Editing a minibinder against maltose O-acetyltransferase

A lone tryptophan marks this site on bacterial maltose O-acetyltransferase, among strands and loops rich in valine, isoleucine and leucine. The binder is a 94-residue miniprotein. All structures and binding outcomes here are computed, not measured.

Target sequence: MTDPKNRRGLITKPVVIKQNAWLGSGVTVLPGVTIGKNVIVAANSTVTKDVPSDVIVAGTPAKIIKSIE

Starting binder: SSATKDLTLRFEVDKEALRRGSAPVTVSVVADDTGEELFRDRFIVSNEGEIFPKAYVIASQIVNEYGYESVTIKSRSVSEDGNRLTYTVELEAN

Co-folded model of the target and the binder:
């Protein structure tokens, strides 16, 4: 007998990652979030809200810790 | 590029290896229209929860390497065939 489990999809809201965004390892992004241009997301962060362009964010939940010039 | 491009990201892993806590995972990203492989890698995970979050990191690598304006993670699914788990992530590059 084959395993009856085959496929499960979970779609609520898309996640958008814009140009020159860099996400560290272990980052999670909640549904519906947009990561703006030129953003750095520190490793192991959880991004729960849209991130404006040109910032570094870190933490769980991720917060802006620095602006990038 | 102004053109939208649909991509499919797949992770493949053995169920038994996940239970043992040291599982090799293969990942690929292919363009849906041409079958062109944009990305391929292998890595080890300790548990299932480490797999899907790598899609965010890979999406950021794709947007930057190919010069897209953005990459959207549209959907994800998991399928199982015997000992093989396949995680499929639908991406849209703009």
């Amino acid at each position: 007998m084959t395993d009856p489990k085959n496929r499960r999809g979970l779609i609520t809201k898309p996640v958008v990652i814009k140009q020159n965004a860099w996400l560290g390892s272990g980052v999670t992004v909640l549904p519906g979030v947009t990561i703006g241009k030129n953003v750095i997301v520190a490793a192991n962060s959880t991004v729960t809200k849209d991130v404006p362009s040109d910032v570094i964010v870190a933490g769980t939940p991720a917060k802006i810790i620095k602006s990038i010039e | 590029s102004s053109a939208t491009k649909d991509l499919t990201l797949r992770f493949e892993v053995d169920k038994e290896a996940l239970r043992r806590g040291s599982a090799p995972v293969t990942v690929s990203v292919v363009a849906d229209d041409t079958g062109e492989e944009l990305f391929r890698d292998r890595f080890i995970v300790s548990n299932e929860g480490e797999i899907f979050p790598k899609a965010y990191v890979i999406a950021s690598q794709i947007v930057n390497e190919y010069g897209y304006e953005s990459v959207t993670i549209k959907s994800r699914s998991v399928s199982e065939d015997g000992n093989r788990l396949t995680y499929t992530v639908e991406l849209e590059a703009n």

The binder's fourth strand makes backbone hydrogen bonds along the target from Arg8 to Gln19, while its second helix lies against target Trp22, Leu23, Thr28 and Val29. Each step edits the current lead, meaning the best binder so far.

The first step changes tyrosine 56 to phenylalanine in that helix, and the modelled interface improves. The tyrosine hydrogen-bonds to the backbone of target Val29; phenylalanine gives this up but still rests against target Val15, Thr28 and Val29. This largely nonpolar patch probably suits a side chain with no hydroxyl to bury. The edit is kept.

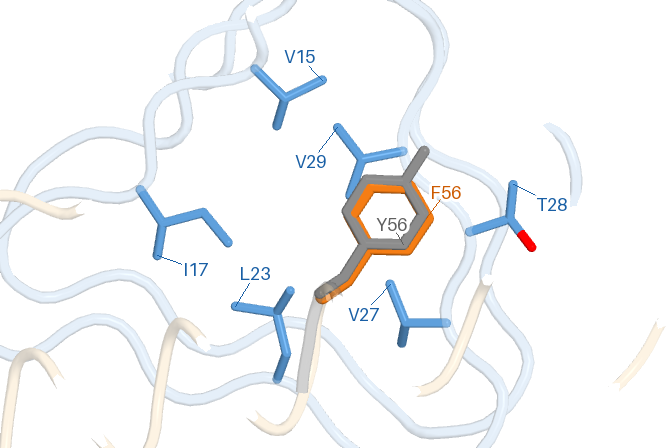
Tyrosine 56 to phenylalanine, with the old side chain gray, the new one orange, and target residues including Val15, Thr28 and Val29 blue. Dashes in these pictures mark polar contacts in a single prediction; only those that persist from model to model count as bonds in the text.

Next come lysine 54 to serine, alanine 59 to aspartate and valine 78 to glutamate, and predicted binding is much weaker. In the current lead, Lys54 has no lasting target contact, its helix neighbor Ala59 grazes target Ile17, and Val78 on the strand brushes target Arg7 and Arg8. The variant cannot be placed reliably. A charge beside Ile17 may be costly, but no edit is isolated.

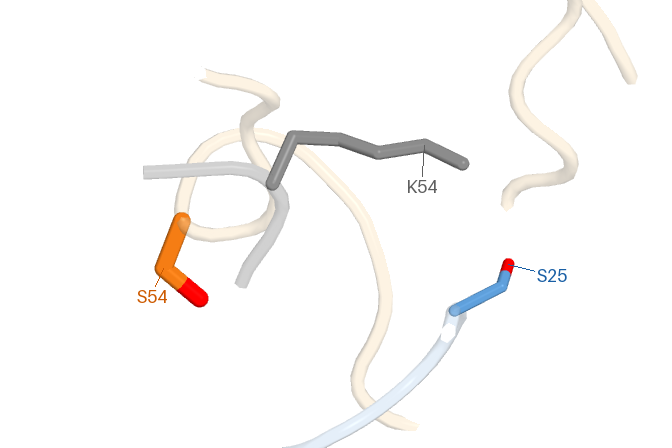
Lysine 54 to serine near target Ser25, with the variant overlaid on the earlier pose.

Changing threonine 72 to valine on the strand leaves predicted binding essentially unchanged. These similarly shaped side chains both lie against target Val16, so the hydroxyl seems to matter little. Threonine stays.

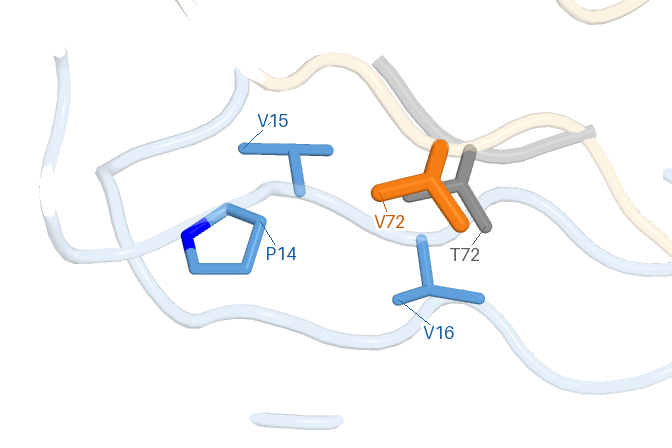
Threonine 72 to valine beside target Pro14, Val15 and Val16.

Together, valine 57 to tyrosine, valine 63 to glutamate and glutamate 69 to tyrosine are strongly disfavored by the calculation. Beforehand, the helix's Val57 skims target Leu23 through Gly26, Val63 skims target Ile17 through Gln19, and the strand's Glu69 pairs with the backbone of that glutamine. No dependable pose emerges, so new contacts cannot explain the loss.

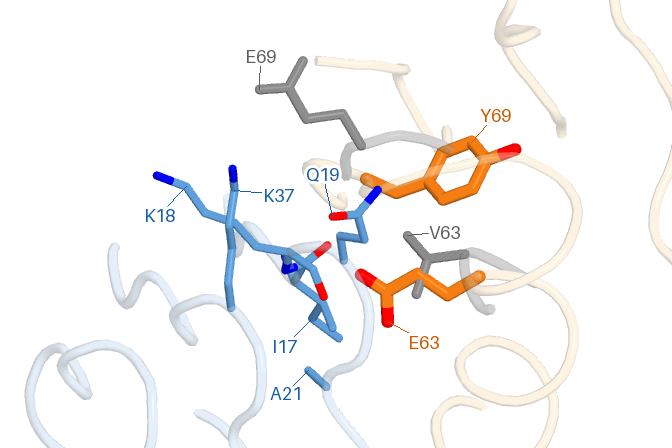
Glutamate 69 to tyrosine and valine 63 to glutamate, overlaid on the earlier pose near target Ile17, Lys18, Gln19 and Lys37.

With arginine 76 to tryptophan on the strand, predicted binding is about the same. Arginine leans on target Leu10 and shares a backbone hydrogen bond with it, whereas tryptophan meets target Gly9 and Ile11 instead. The exchange appears even and is not carried forward.

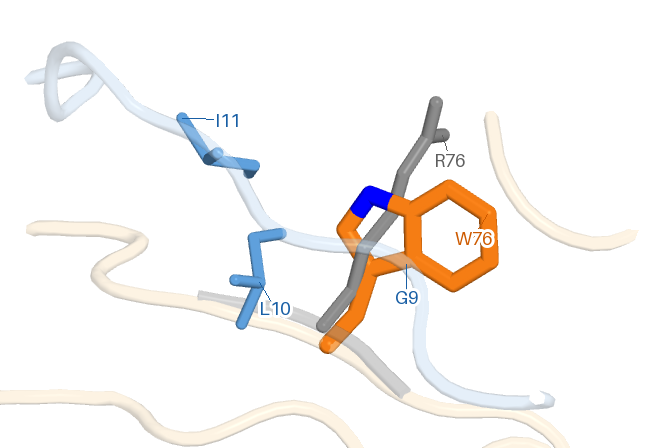
Arginine 76 to tryptophan beside target Gly9, Leu10 and Ile11.

In the helix, proline 53 to isoleucine is predicted to weaken binding greatly. Proline only just reaches target Val27 and Thr28, while isoleucine presses on target Gly26. The branched side chain may crowd this loop, or proline's rigid ring may help shape the helix. Proline stays.

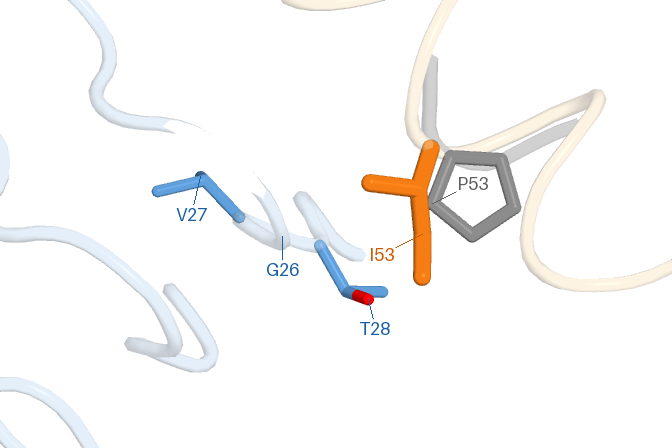
Proline 53 to isoleucine near target Gly26, Val27 and Thr28.

Valine 78 to lysine makes little difference to predicted binding. Glancing contact with target Arg7 and Arg8 gives way to an equally faint touch on target Asn6, suggesting that this side chain contributes little in the current lead. Valine is retained.

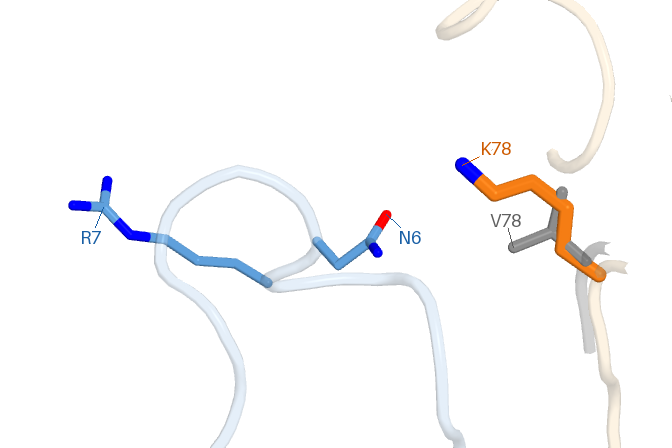
Valine 78 to lysine near target Asn6 and Arg7.

The next step changes arginine 76 to alanine, and predicted binding is stronger. Alanine preserves both the backbone bond and the packing with target Leu10. Meanwhile, binder Phe52 settles onto target Leu10 and Ile11, and binder Glu48 forms a salt bridge with target Arg8. Since tryptophan also removes the charge yet brings no gain, small size is the likelier reason, perhaps letting the helix approach. This becomes the current lead.

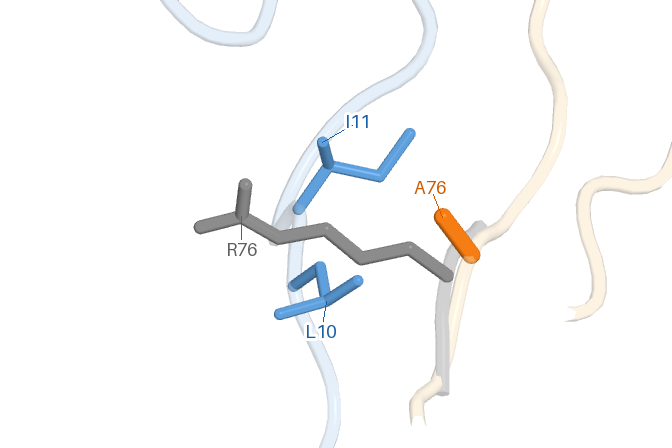
Arginine 76 to alanine beside target Leu10 and Ile11.

Combining phenylalanine 52 to tyrosine, valine 57 to glutamine and glutamate 69 to aspartate leaves predicted binding roughly level. The new ring still covers target Leu10 and Ile11, aspartate keeps the backbone bond to target Gln19, and glutamine sits more closely on target Gly24. Elsewhere the helix gains contacts with target Ala21 and Lys18, while binder Val78 leaves target Leu10. These shifts may cancel, and the edits are set aside.

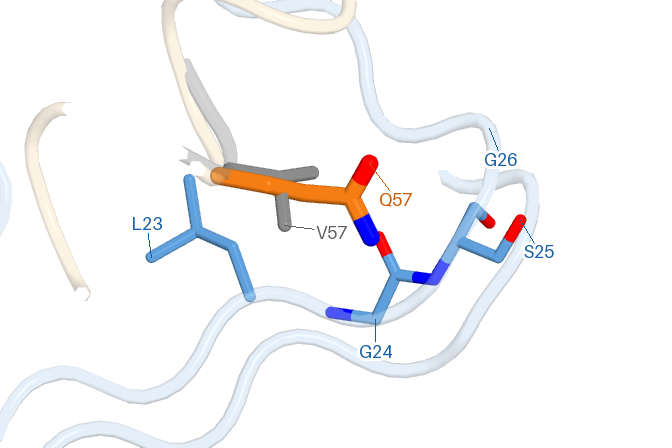
Valine 57 to glutamine alongside target Leu23 through Gly26.

With proline 53 to glutamine, valine 57 to glutamine and serine 77 to glutamate, the modelled interface deteriorates sharply. Replacing light contacts, binder Gln53 hydrogen-bonds to target Gly26 and Thr28, and Gln57 to the backbone of target Leu23. However, Glu77 loses serine's hydrogen bond and packing with target Arg7, despite its complementary charge. The salt bridge and backbone bond to target Arg8 also disappear. New polar contacts on the helix apparently cannot repay these losses.

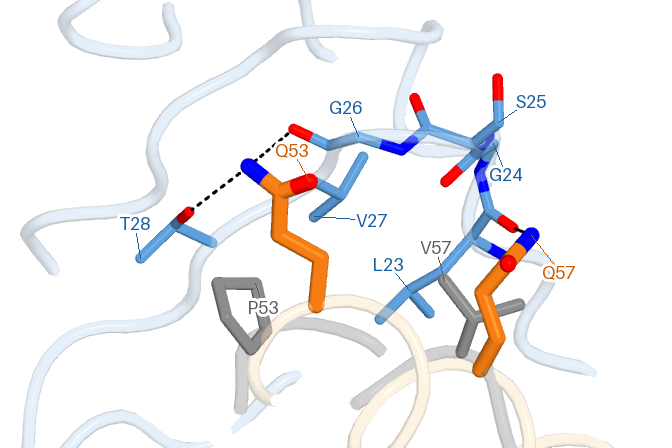
Proline 53 to glutamine and valine 57 to glutamine alongside target Leu23 through Thr28.

Shortening glutamate 80 to aspartate reduces predicted binding. Glutamate pairs backbone to backbone with target Asn6, but aspartate holds no consistent contact. Despite some gains elsewhere, the salt bridge to target Arg8 goes, as does binder Asn64's packing on target Trp22. Aspartate is a poorer strand former and may fray this end of the pairing. Glutamate stays.

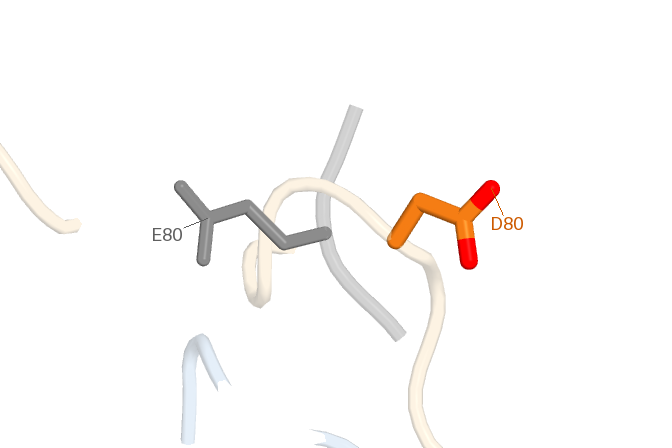
Glutamate 80 to aspartate, with the old binder overlaid on the new pose and no target residue near enough to draw.

Phenylalanine 56 to alanine, valine 63 to leucine and serine 70 to glutamate are together favored by the calculation. Of the ring's target partners, alanine keeps only Val29, while binder Pro53 now rests on target Thr28. Leucine lies against target Ile17, Lys18 and Gln19, which valine scarcely reaches, and position 70 on the strand switches from target Lys18 to Val16. Less bulk at one point and more reach at another may seat the helix better, though no single edit can take the credit. All three enter the current lead.

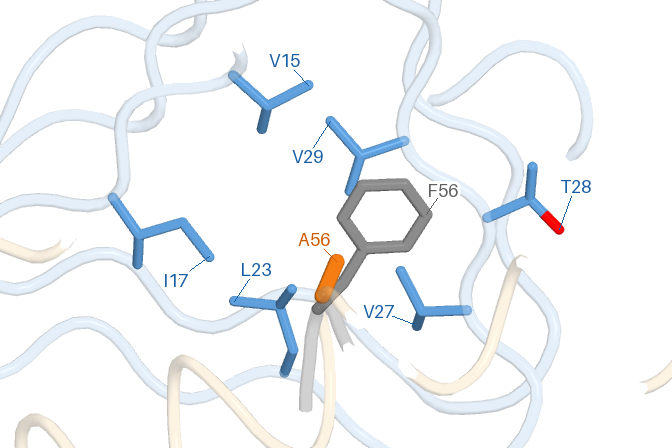
Phenylalanine 56 to alanine among target residues including Val15, Thr28 and Val29.

After glutamate 69 to lysine, predicted binding is effectively unchanged. The bond to target Gln19 runs through the backbone and survives, which probably explains why reversing the charge matters so little. The edit is not kept.

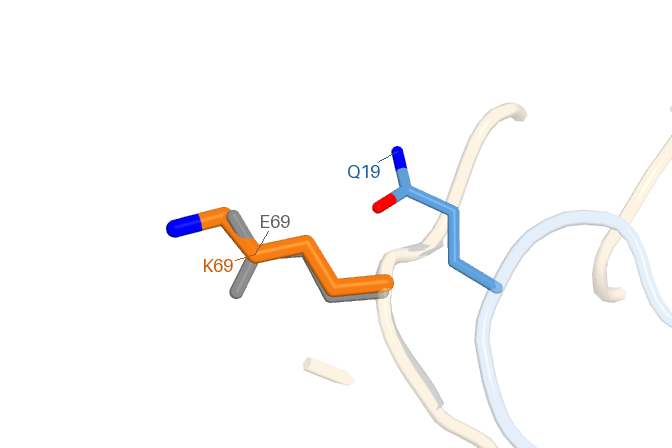
Glutamate 69 to lysine beside target Gln19.

Proline 53 to tyrosine, alanine 76 to valine and valine 78 to glutamine leave predicted binding greatly reduced. Both strand positions keep their backbone bonds, although glutamine no longer packs against target Arg8. Tyrosine lies on target Ser25 through Val27 instead of Thr28, and the helix loses packing with target Ile11, Leu23 and Val29. A displaced helix would fit the other replacements of this proline, but the strand edits may contribute.

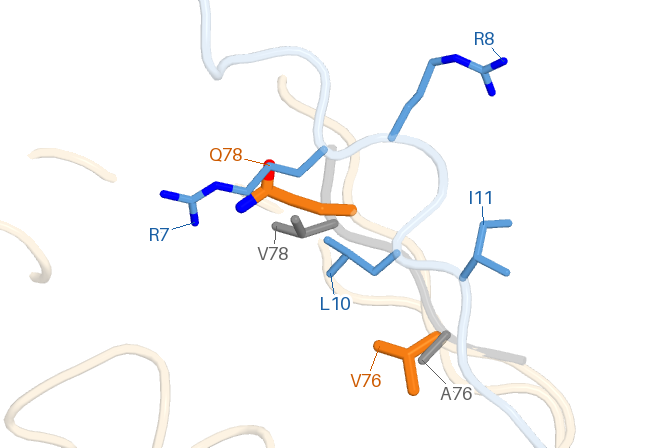
Valine 78 to glutamine and alanine 76 to valine near target Arg7, Arg8, Leu10 and Ile11.

On the strand, valine 71 to tyrosine makes predicted binding far weaker. The backbone bond to target Ile17 persists, but binder Ala56, Ser60 and Leu63 come away from target Val29, Leu23 and Ile17, respectively. The large ring plausibly shifts the helix, and new contacts from binder Val57 and Asn64 do not appear to compensate.

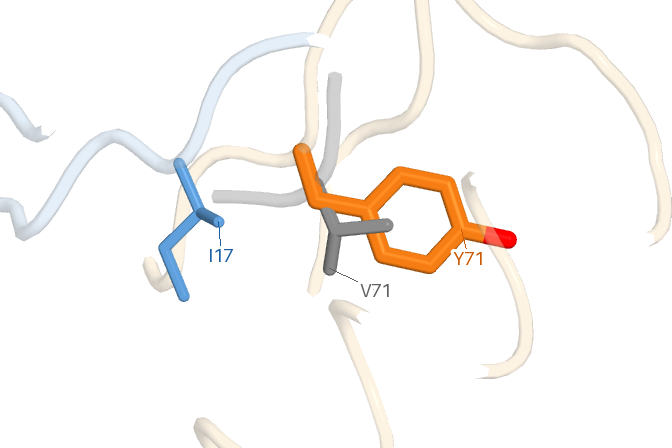
Valine 71 to tyrosine beside target Ile17.

Another step brings alanine 59 to phenylalanine, tyrosine 68 to lysine and glutamate 80 to asparagine, and the calculation heavily disfavors it. In the current lead, Ala59 lightly touches target Ile17, the loop residue Tyr68 brushes target Gln19, and Glu80 pairs with target Asn6. The variant has no trustworthy pose, so crowding at position 59 is only a guess.

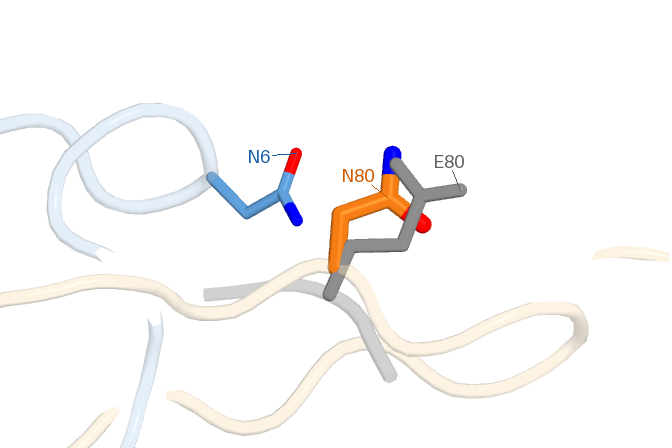
Glutamate 80 to asparagine near target Asn6, with the variant overlaid on the earlier pose.

The best design overall carries tyrosine 56 to alanine, valine 63 to leucine, serine 70 to glutamate and arginine 76 to alanine. Its interface is confidently modelled, and predicted binding is much stronger than at the start.

Final binder: SSATKDLTLRFEVDKEALRRGSAPVTVSVVADDTGEELFRDRFIVSNEGEIFPKAAVIASQILNEYGYEEVTIKSASVSEDGNRLTYTVELEAN

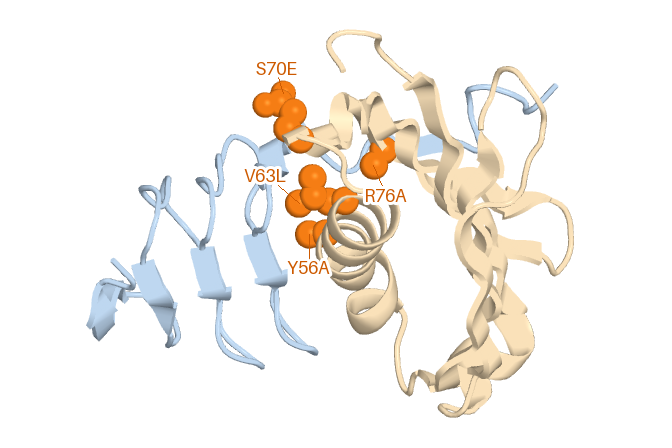
The whole final complex, with the target pale blue, the binder pale orange and side chains that differ from the start as orange spheres.

Against this target, the predictions favor a long paired strand with a helix seated closely beside it. Binder positions 69, 71, 73, 76, 78 and 80 bond to the backbone of target Gln19, Ile17, Val15, Leu10, Arg8 and Asn6, respectively. Along that strand, the calculation prefers a small alanine at 76, valine over tyrosine at 71 and glutamate over aspartate at 80. It tolerates either charge at 69, valine at 72 and, in an earlier lead, lysine at 78. Binder Ser77 and Glu48 supply polar partners for target Arg7 and Arg8.

On the helix, the favored arrangement has an aromatic ring at 52 over target Leu10 and Ile11, proline at 53, and a nonpolar residue at 56, with alanine there accompanied by Leu63 and the strand's Glu70. Binder Ser60 and Asn64, never edited, meet target Leu23 and Ala21. The predictions argue against larger side chains at 53 and 71 and, less certainly because those edits come in groups, against charge or bulk at 59 and glutamate at 77.